Designing a minibinder for an Imm10 family immunity protein

The starting design is a 94-residue minibinder set against an Imm10 family immunity protein from Rhodobacterales.

Target: MHPKKFKHASASKEADYEMVAFGEASDGSTDYLLLQLAYEFDDQDRVAGMDGIYLEINDQAHGAYKVVHRIDVFLNAVIVHFSPHQLELTDDLNPFGISFENVDCLSSDVCEMLAGMARRAGIDFENKPTEY

Starting design: LKIKEGSYFNARYYPKKKRILDDGKTLIEVIIDRAYLLEDGRVLVVYRIIIKKLNDDGTITIKEIEESVIIPKEKLKNLHDDVLDEVEEKIKKQ

Modelled complex:
């Protein structure tokens, strides 16, 4: 796995969901990875399989719910383990590694939101006190 | 239709949505492929509707519909739900 260098990371609370987004550019015009988790799920969300973390990589066509299994956070990197078939992606993209030259990109807000998402979704999470 | 360089509008904040109809056999999925901010402040949205139906014989029929629409920017947040409602209504009338 060869981590992609991204320059941007953000954590935000939207009206209906939390979002963590990583990107080469801040406007999503290039490569990105985002994670979204709704605050609440209704019956349609549960029936349609939208009752979990939404993962999208580079294109909404490459997006899926409930495919993330593990998130590892390092001082300078985030590693996302997922099921690539459901995103119509190849196995060589799993895990998806993101590295930052500026470790301040991985703010406490981003790391805390990732941990909270993982806890709410019942997936594995580790915050490692080392560089990747 | 002229789209300025750099007028790309990222719809990534509005996740793709899907809905299972009351028959339990029909799944509708709405995917935004691209969105562009126009000079007048409206958004051109290129999107897809994927309809998957589980047939009585156990096979799955898949229909993909490509669409585009120009809408006010503030309505982008409602696009997925509005399209899902429209498609569900059309299917119920067949």
């Amino acid at each position: 796995m060869h981590p992609k260098k991204f320059k941007h990371a953000s954590a935000s609370k939207e009206a209906d969901y939390e979002m963590v987004a990583f990107g080469e550019a801040s406007d999503g015009s290039t490569d990105y990875l985002l994670l979204q988790l709704a605050y609440e799920f209704d019956d349609q969300d549960r029936v349609a399989g939208m009752d979990g973390i939404y993962l999208e990589i580079n294109d909404q066509a490459h997006g899926a719910y409930k495919v993330v299994h593990r998130i590892d956070v390092f001082l300078n990197a985030v590693i996302v383990h997922f099921s690539p078939h459901q995103l119509e992606l190849t196995d060589d993209l799993n895990p998806f590694g993101i590295s930052f030259e500026n470790v301040d990109c991985l703010s406490s807000d981003v790391c805390e939101m990732l941990a909270g998402m993982a806890r709410r979704a019942g997936i594995d999470f580790e915050n490692k006190p080392t560089e990747y | 239709l002229k789209i300025k360089e750099g007028s790309y509008f990222n719809a990534r904040y509005y996740p793709k949505k899907k809905r299972i109809l009351d028959d339990g056999k029909t799944l509708i999925e709405v995917i935004i492929d691209r969105a562009y901010l126009l000079e007048d402040g409206r958004v051109l949205v290129v999107y897809r509707i994927i309809i998957k139906k589980l047939n009585d014989d156990g096979t799955i029929t898949i229909k993909e519909i490509e669409e585009s629409v120009i809408i006010p920017k503030e309505k982008l947040k409602n696009l997925h739900d509005d399209v899902l409602d429209e498609v569900e209504e059309k299917i119920k009338k067949q």

The binder's loop from R12 to K16 lies across target Y17, M19, Y32, L34, Q36 and Y54. The following strand meets a target helix at Q44, V47 and A48, while binder I31, I32 and H80 gather around target Q60. All structures and binding outcomes here come from computation, with no measurements behind them. Each step edits the running best and is compared with it.

Q: Step 1 is K18M. Binder K18 packs against target A48 and M50 and hydrogen-bonds to the A48 backbone. Would methionine make the binder better?

A: Probably not; it looks unchanged, so the starting design stays. M18 rests against target M50 and Y65, and binder K16 loses touch with target G63. The new nonpolar contact may roughly offset what is lost.

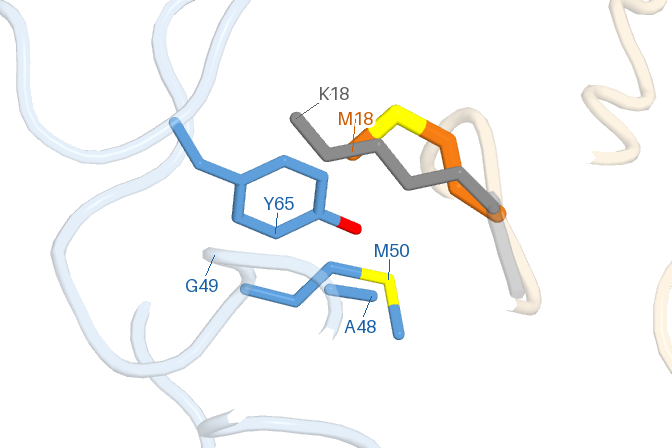
K18M beside target A48, M50 and Y65, with the old side chain gray, the new one orange and target residues blue. In every panel, a dashed line is a polar contact in that particular model; the text counts only contacts that most of the models share.

Q: Step 2 is I32S. Binder I32 hydrogen-bonds to target Q60 through its backbone. Is serine likely to strengthen binding?

A: No, it is probably neutral, and it is not kept. The bond survives, though binder P15 slips off target Y54. A bond made by the backbone presumably asks little of the side chain.

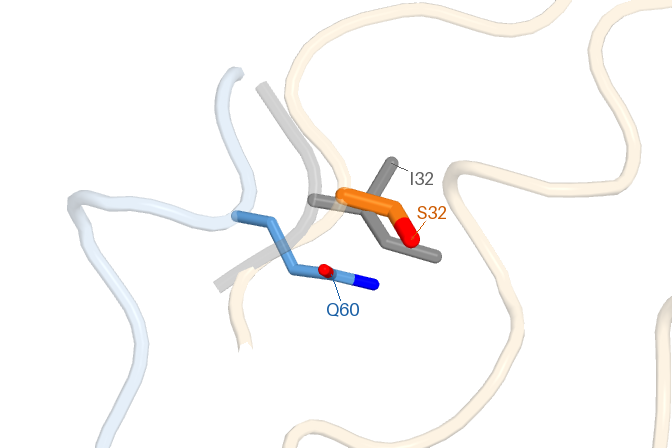
I32S beside target Q60.

Q: Step 3 combines A11G, Y13I and K16E. Binder A11 grazes target Q60, and Y13 packs on target M19 with a backbone bond to Y17. Binder K16 lies against target Y54, Q60 and G63 and bonds to G63 and Y65. Is predicted binding diminished?

A: Yes, greatly, and the edits are dropped. No reliable pose emerges. Reversing the charge of the well-connected K16 is a plausible cause, but the edits cannot be separated.

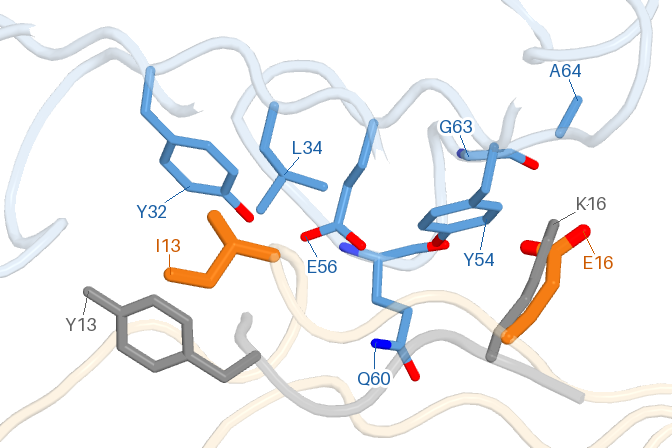
K16E and Y13I laid onto the earlier pose, near target Y32, L34, Y54, Q60 and G63.

Q: Step 4 combines E5D, N10I and K18S. Binder E5 has no lasting target contact, N10 brushes target D27 and G28, and K18 reaches target A48 and M50. Would these edits improve the binder?

A: Probably not; it looks far worse and is set aside. Its placement on the target is uncertain. Serine may be too short to cover M50, though either other edit could contribute.

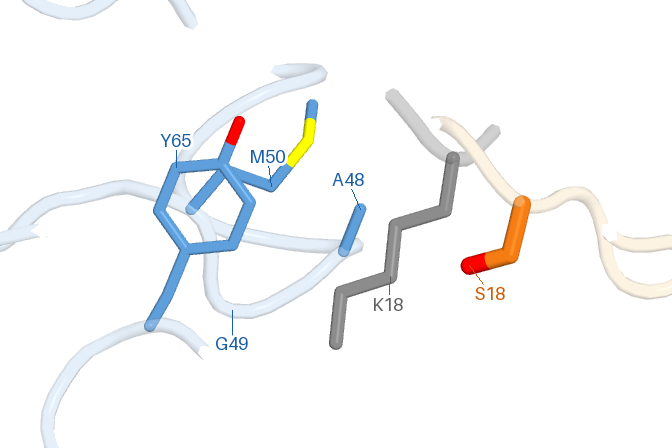
K18S near target A48, M50 and Y65.

Q: Step 5 combines Y14S, P15S and D33Y. Binder Y14 makes a backbone bond to target Q60, P15 packs on target Y17, Q36 and Y54, and D33 sits near the like charge of target D59. Is this likely to strengthen binding?

A: No, it probably weakens it severely, and nothing is kept. There is no dependable pose to inspect. Two serines could loosen the loop, outweighing any relief of charge repulsion.

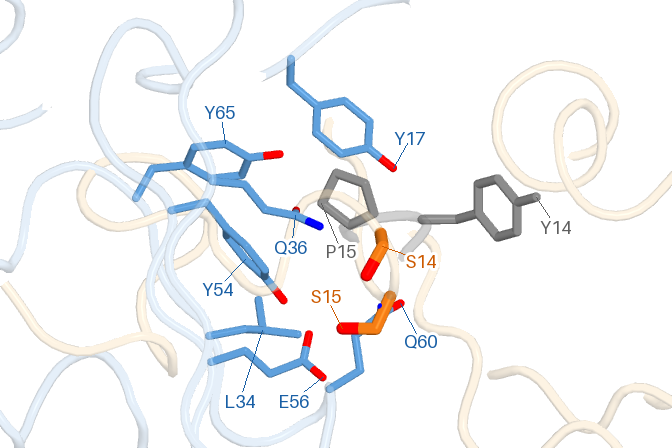
P15S and Y14S laid onto the earlier pose, near target Y17, Q36, Y54 and Q60.

Q: Step 6 is K18Y, replacing the binder lysine that lies on target A48 and M50. Is binding expected to diminish?

A: Yes, sharply, so lysine stays. The variant finds no convincing pose. Since methionine is tolerated, the lost charge is an unlikely explanation; a broad, rigid ring may not fit where a flexible chain does.

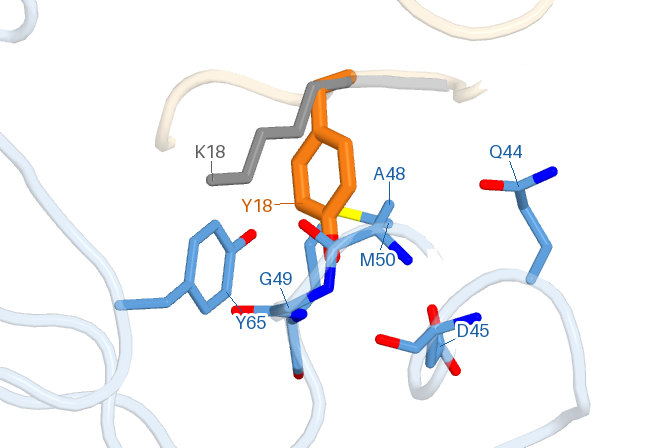
K18Y laid onto the earlier pose, near target Q44, A48, M50 and Y65.

Q: Step 7 is K17E. Binder K17 makes only glancing contact with target M50. Would glutamate make the binder better?

A: Probably not; it looks much worse and is discarded. No clear pose is found, and so faint a contact does not explain the loss. The target is rich in acidic residues, so a negative charge here may be repelled.

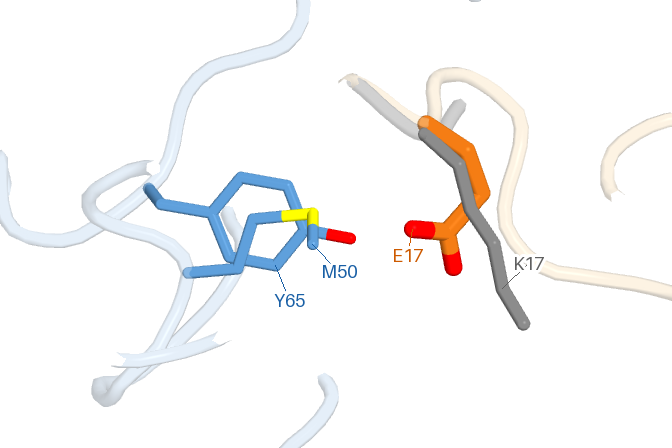
K17E laid onto the earlier pose, near target M50 and Y65.

Q: Step 8 combines Y13L, K18M and I20V. Binder Y13 touches target Y17 and M19, K18 touches target A48 and M50, and I20 packs on target V47 and A48 with a backbone bond to Q44. Is this likely to strengthen binding?

A: Yes, likely, and all three edits enter the running best. L13 retains the old contacts and adds a backbone bond to target Q36. M18 lies on target M50 and Y65, and V20 does what isoleucine did. K18M alone looks neutral, so the gain may come from a better-seated loop or from the combination.

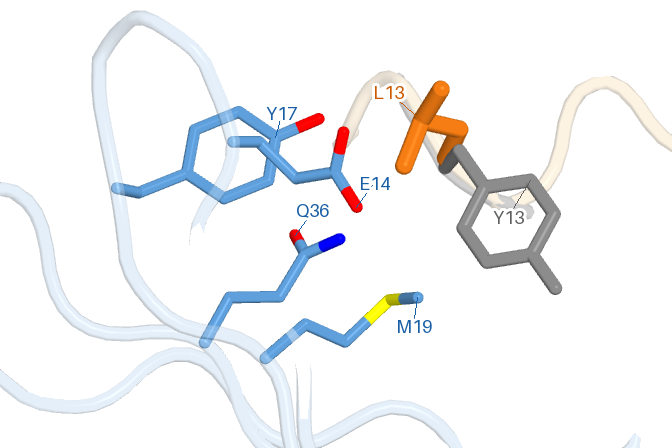
Y13L near target E14, Y17, M19 and Q36.

Q: Step 9 combines N10I, R12P and M18S. In the running best, binder N10 bonds to and packs on target D27, R12 engages target Y32 and Q36, and M18 covers target M50 and Y65. Is modelled binding diminished?

A: Yes, heavily, and the running best stands. The pose becomes unreliable. Proline has no backbone NH to donate and could distort the loop. However, isoleucine at 10 and serine at 18 also appear in step 4, so the cause stays open.

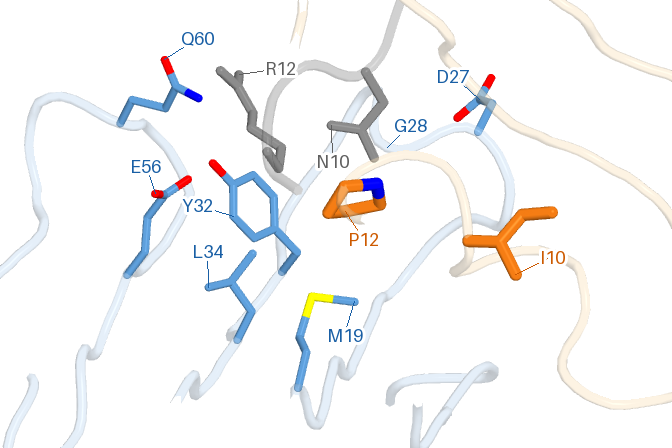
R12P and N10I near target D27, G28, Y32 and L34.

Q: Step 10 combines K16R, R19Y and I32M. Binder K16 contacts target Y54, Q60, G63 and Y65, R19 leans on target Q44, and I32 has its backbone bond to target Q60. Would this make a better binder?

A: Probably not; it looks far worse and goes no further. No trustworthy pose results. Arginine keeps the charge, but its wider tip may not suit the lysine's site; the other edits could also be responsible.

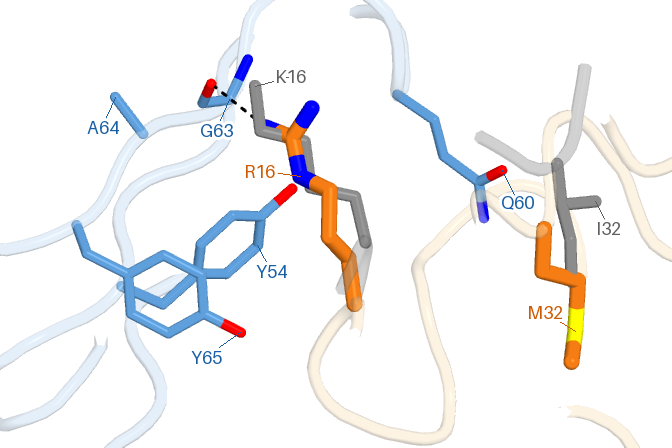
K16R and I32M near target Y54, Q60, G63 and Y65.

Q: Step 11 is L37E. Binder L37 lies in a strand and makes no regular contact with the target. Is glutamate likely to strengthen binding?

A: No, it probably weakens it, so leucine stays. E37 also stays clear of the target, leaving the contacts no explanation to offer. The leucine may help support the binder's own fold.

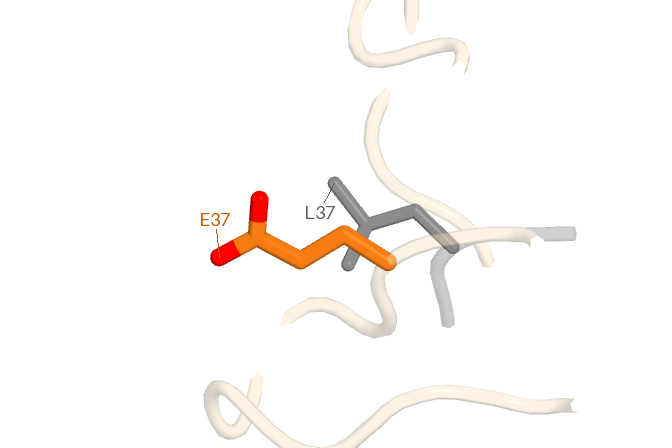
L37E, with no target residue close enough to draw.

Q: Step 12 combines R12V, P15A and K16H. Binder R12 engages target Y32 and Q36, P15 sits on target Y17, Q36 and Y54, and K16 contacts target Y54, Q60, G63 and Y65. Is predicted binding diminished?

A: Yes, greatly, and the set is dropped. The variant cannot be placed with confidence. Three positions in the central loop change at once, and this step cannot tell which matters.

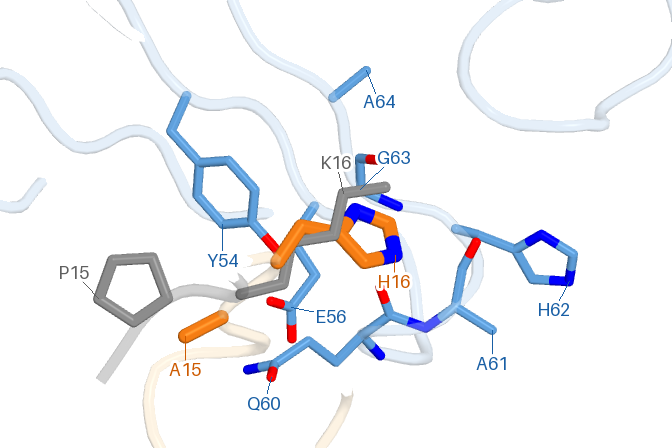
K16H and P15A laid onto the earlier pose, near target Y54, E56, Q60 and G63.

Q: Step 13 combines L13P, T59S and K63E. Binder L13 packs on target M19 and makes backbone bonds to Y17 and Q36; binder T59 and K63 have no persistent target contacts. Would these edits make the binder better?

A: Probably, yes, and all three are carried forward. P13 keeps both bonds but no longer packs on M19, while S59 and E63 remain off the interface. Proline may hold the loop in a suitable shape, though the distant edits could share the credit.

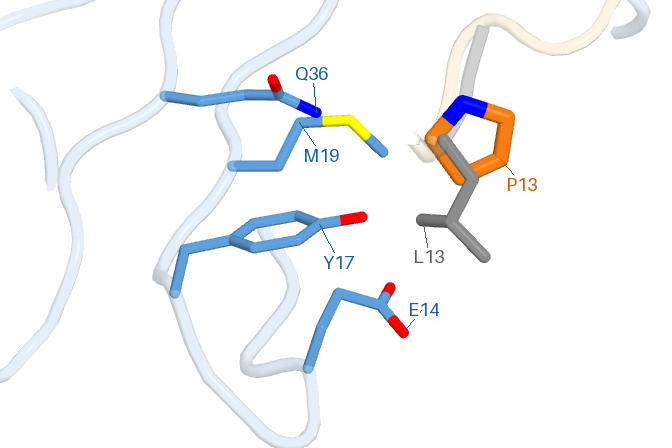
L13P near target E14, Y17, M19 and Q36.

Q: Step 14 is R12V alone. Binder R12 now packs on target G28, Y32 and L34 and bonds to the backbone of D27 and G28. Is valine likely to strengthen binding?

A: Yes, likely, and it joins the running best. V12 only skims target L34 and Q60, but binder A11 settles onto target G28 and Y32. Binder Y8 comes off target S29, and K16 off Q60. Removing the long arginine may let the loop seat more comfortably despite those losses.

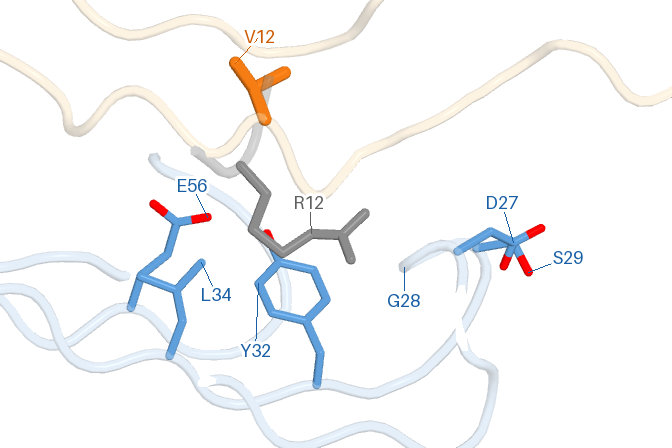
R12V near target D27, G28, Y32 and L34.

Q: Step 15 combines K17I, M18I and I31Y. Binder K17 grazes target M50, M18 packs on target M50 and Y65, and I31 packs on target Q60. Is binding expected to diminish?

A: Yes, it is predicted to fall, and none of the edits is kept. Yet contacts grow: I17 packs on target M50, I18 adds A48, Y31 adds A61, and K16 regains Q60. Binder D33 also comes close to target D59. That repulsion, or losing the charge at 17, might outweigh the extra packing.

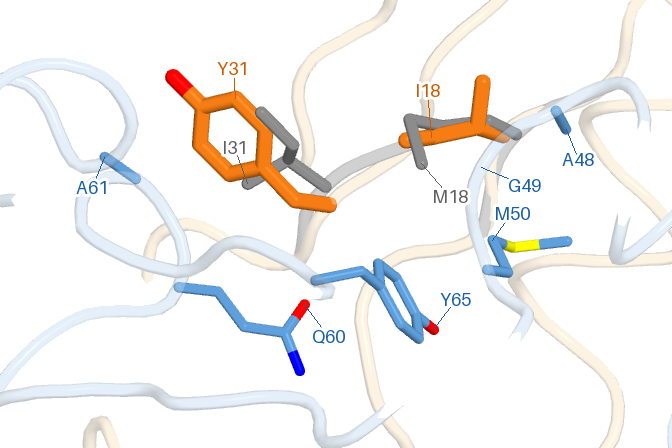
M18I and I31Y near target A48, M50, Q60, A61 and Y65.

Q: Step 16 is K16H alone. Binder K16 packs on target Y54, reaches the G63 backbone with its side chain, and bonds to Y65 through its own backbone. Would histidine improve the binder?

A: Probably not; it looks far worse, so lysine remains. H16 packs on target Y54, Q60 and Y65 and keeps the Y65 bond, and binder N10 gains a backbone bond to target Y32. The bond to G63 is gone, however. Lysine's reach and charged tip seem important, which may also explain step 12.

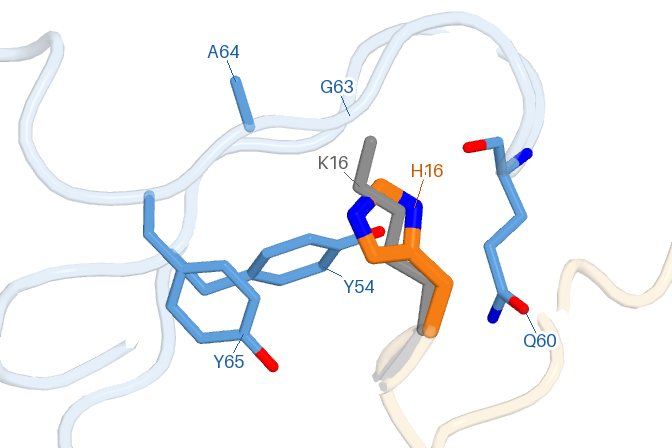
K16H near target Y54, Q60, G63 and Y65.

Q: Step 17 is P15Y. Binder P15 nestles against target Y17, Q36 and Y54. Is tyrosine likely to strengthen binding?

A: No, it probably weakens it greatly, and it is set aside. No credible pose is found. A large ring may have no room between the target's two tyrosines.

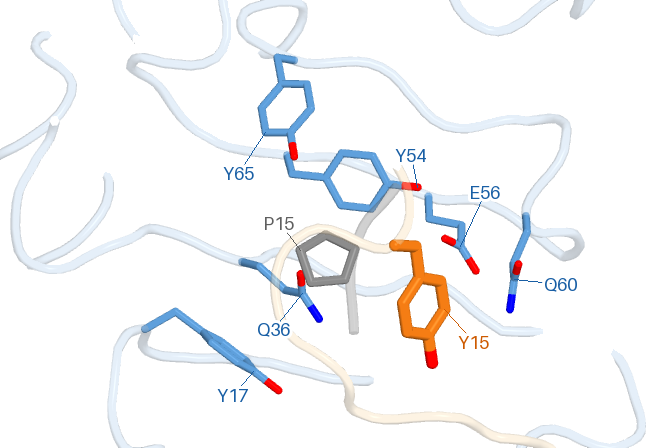
P15Y laid onto the earlier pose, near target Y17, Q36 and Y54.

Q: Step 18 is P15A, at the same binder proline against target Y17, Q36 and Y54. Is predicted binding diminished?

A: No; it is enhanced, and the variant becomes the running best. A15 packs only on target Y54, while binder K17 now packs on target M50. A small methyl group may ease a tight site, consistent with the tyrosine result.

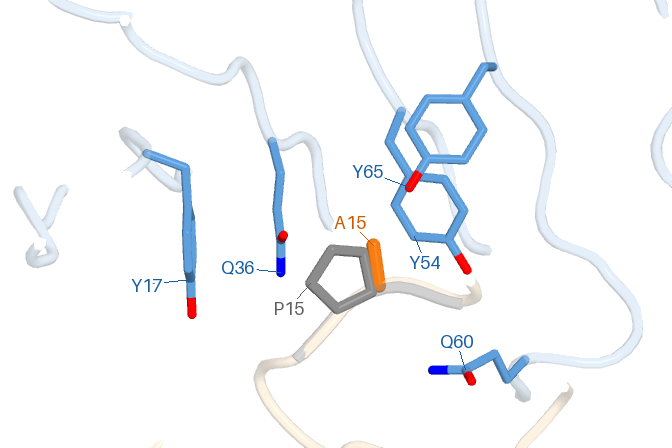
P15A near target Y17, Q36 and Y54.

The overall best carries R12V, Y13P, P15A, K18M, I20V, T59S and K63E. It is predicted to bind far better than the start, with a confidently modelled interface.

Final design: LKIKEGSYFNAVPYAKKMRVLDDGKTLIEVIIDRAYLLEDGRVLVVYRIIIKKLNDDGSITIEEIEESVIIPKEKLKNLHDDVLDEVEEKIKKQ

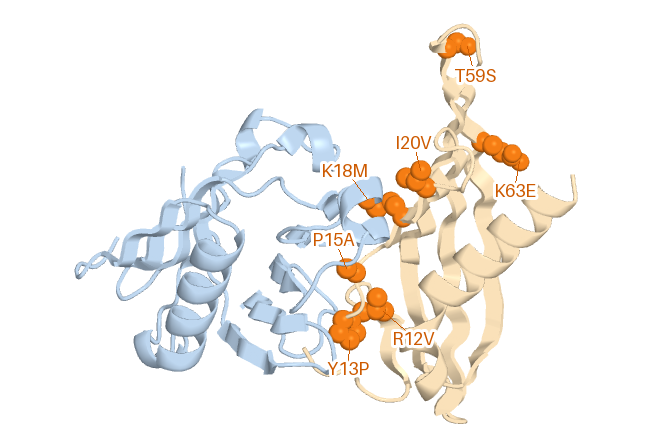
The final complex, with the target pale blue, the binder pale orange and side chains that differ from the start as orange spheres.

The predictions favor a compact loop held by backbone hydrogen bonds, from binder 13 to target Y17 and Q36, from 14 to Q60, and from 16 to Y65. Valine suits binder 12, with A11 resting on target G28 and Y32, and alanine suits 15, against target Y54. Proline fits at 13, where it touches target M19 in the final model, though it is never tested alone. Lysine is favored at 16, reaching the target G63 backbone, and at 17, beside target M50.

Beyond the loop, binder 18 takes a flexible chain such as methionine over target A48, M50 and Y65, and 20 takes a branched nonpolar one against target V47 and A48. Binder I31, the backbone at 32, and H80 hold target Q60, while binder L1 and K2 meet the target around S26 to G28.

The predictions argue against tyrosine at binder 15 or 18, histidine at 16, and glutamate at 17 or 37. They also caution against adding contacts for their own sake, since on this target a smaller side chain that touches less can be the better choice.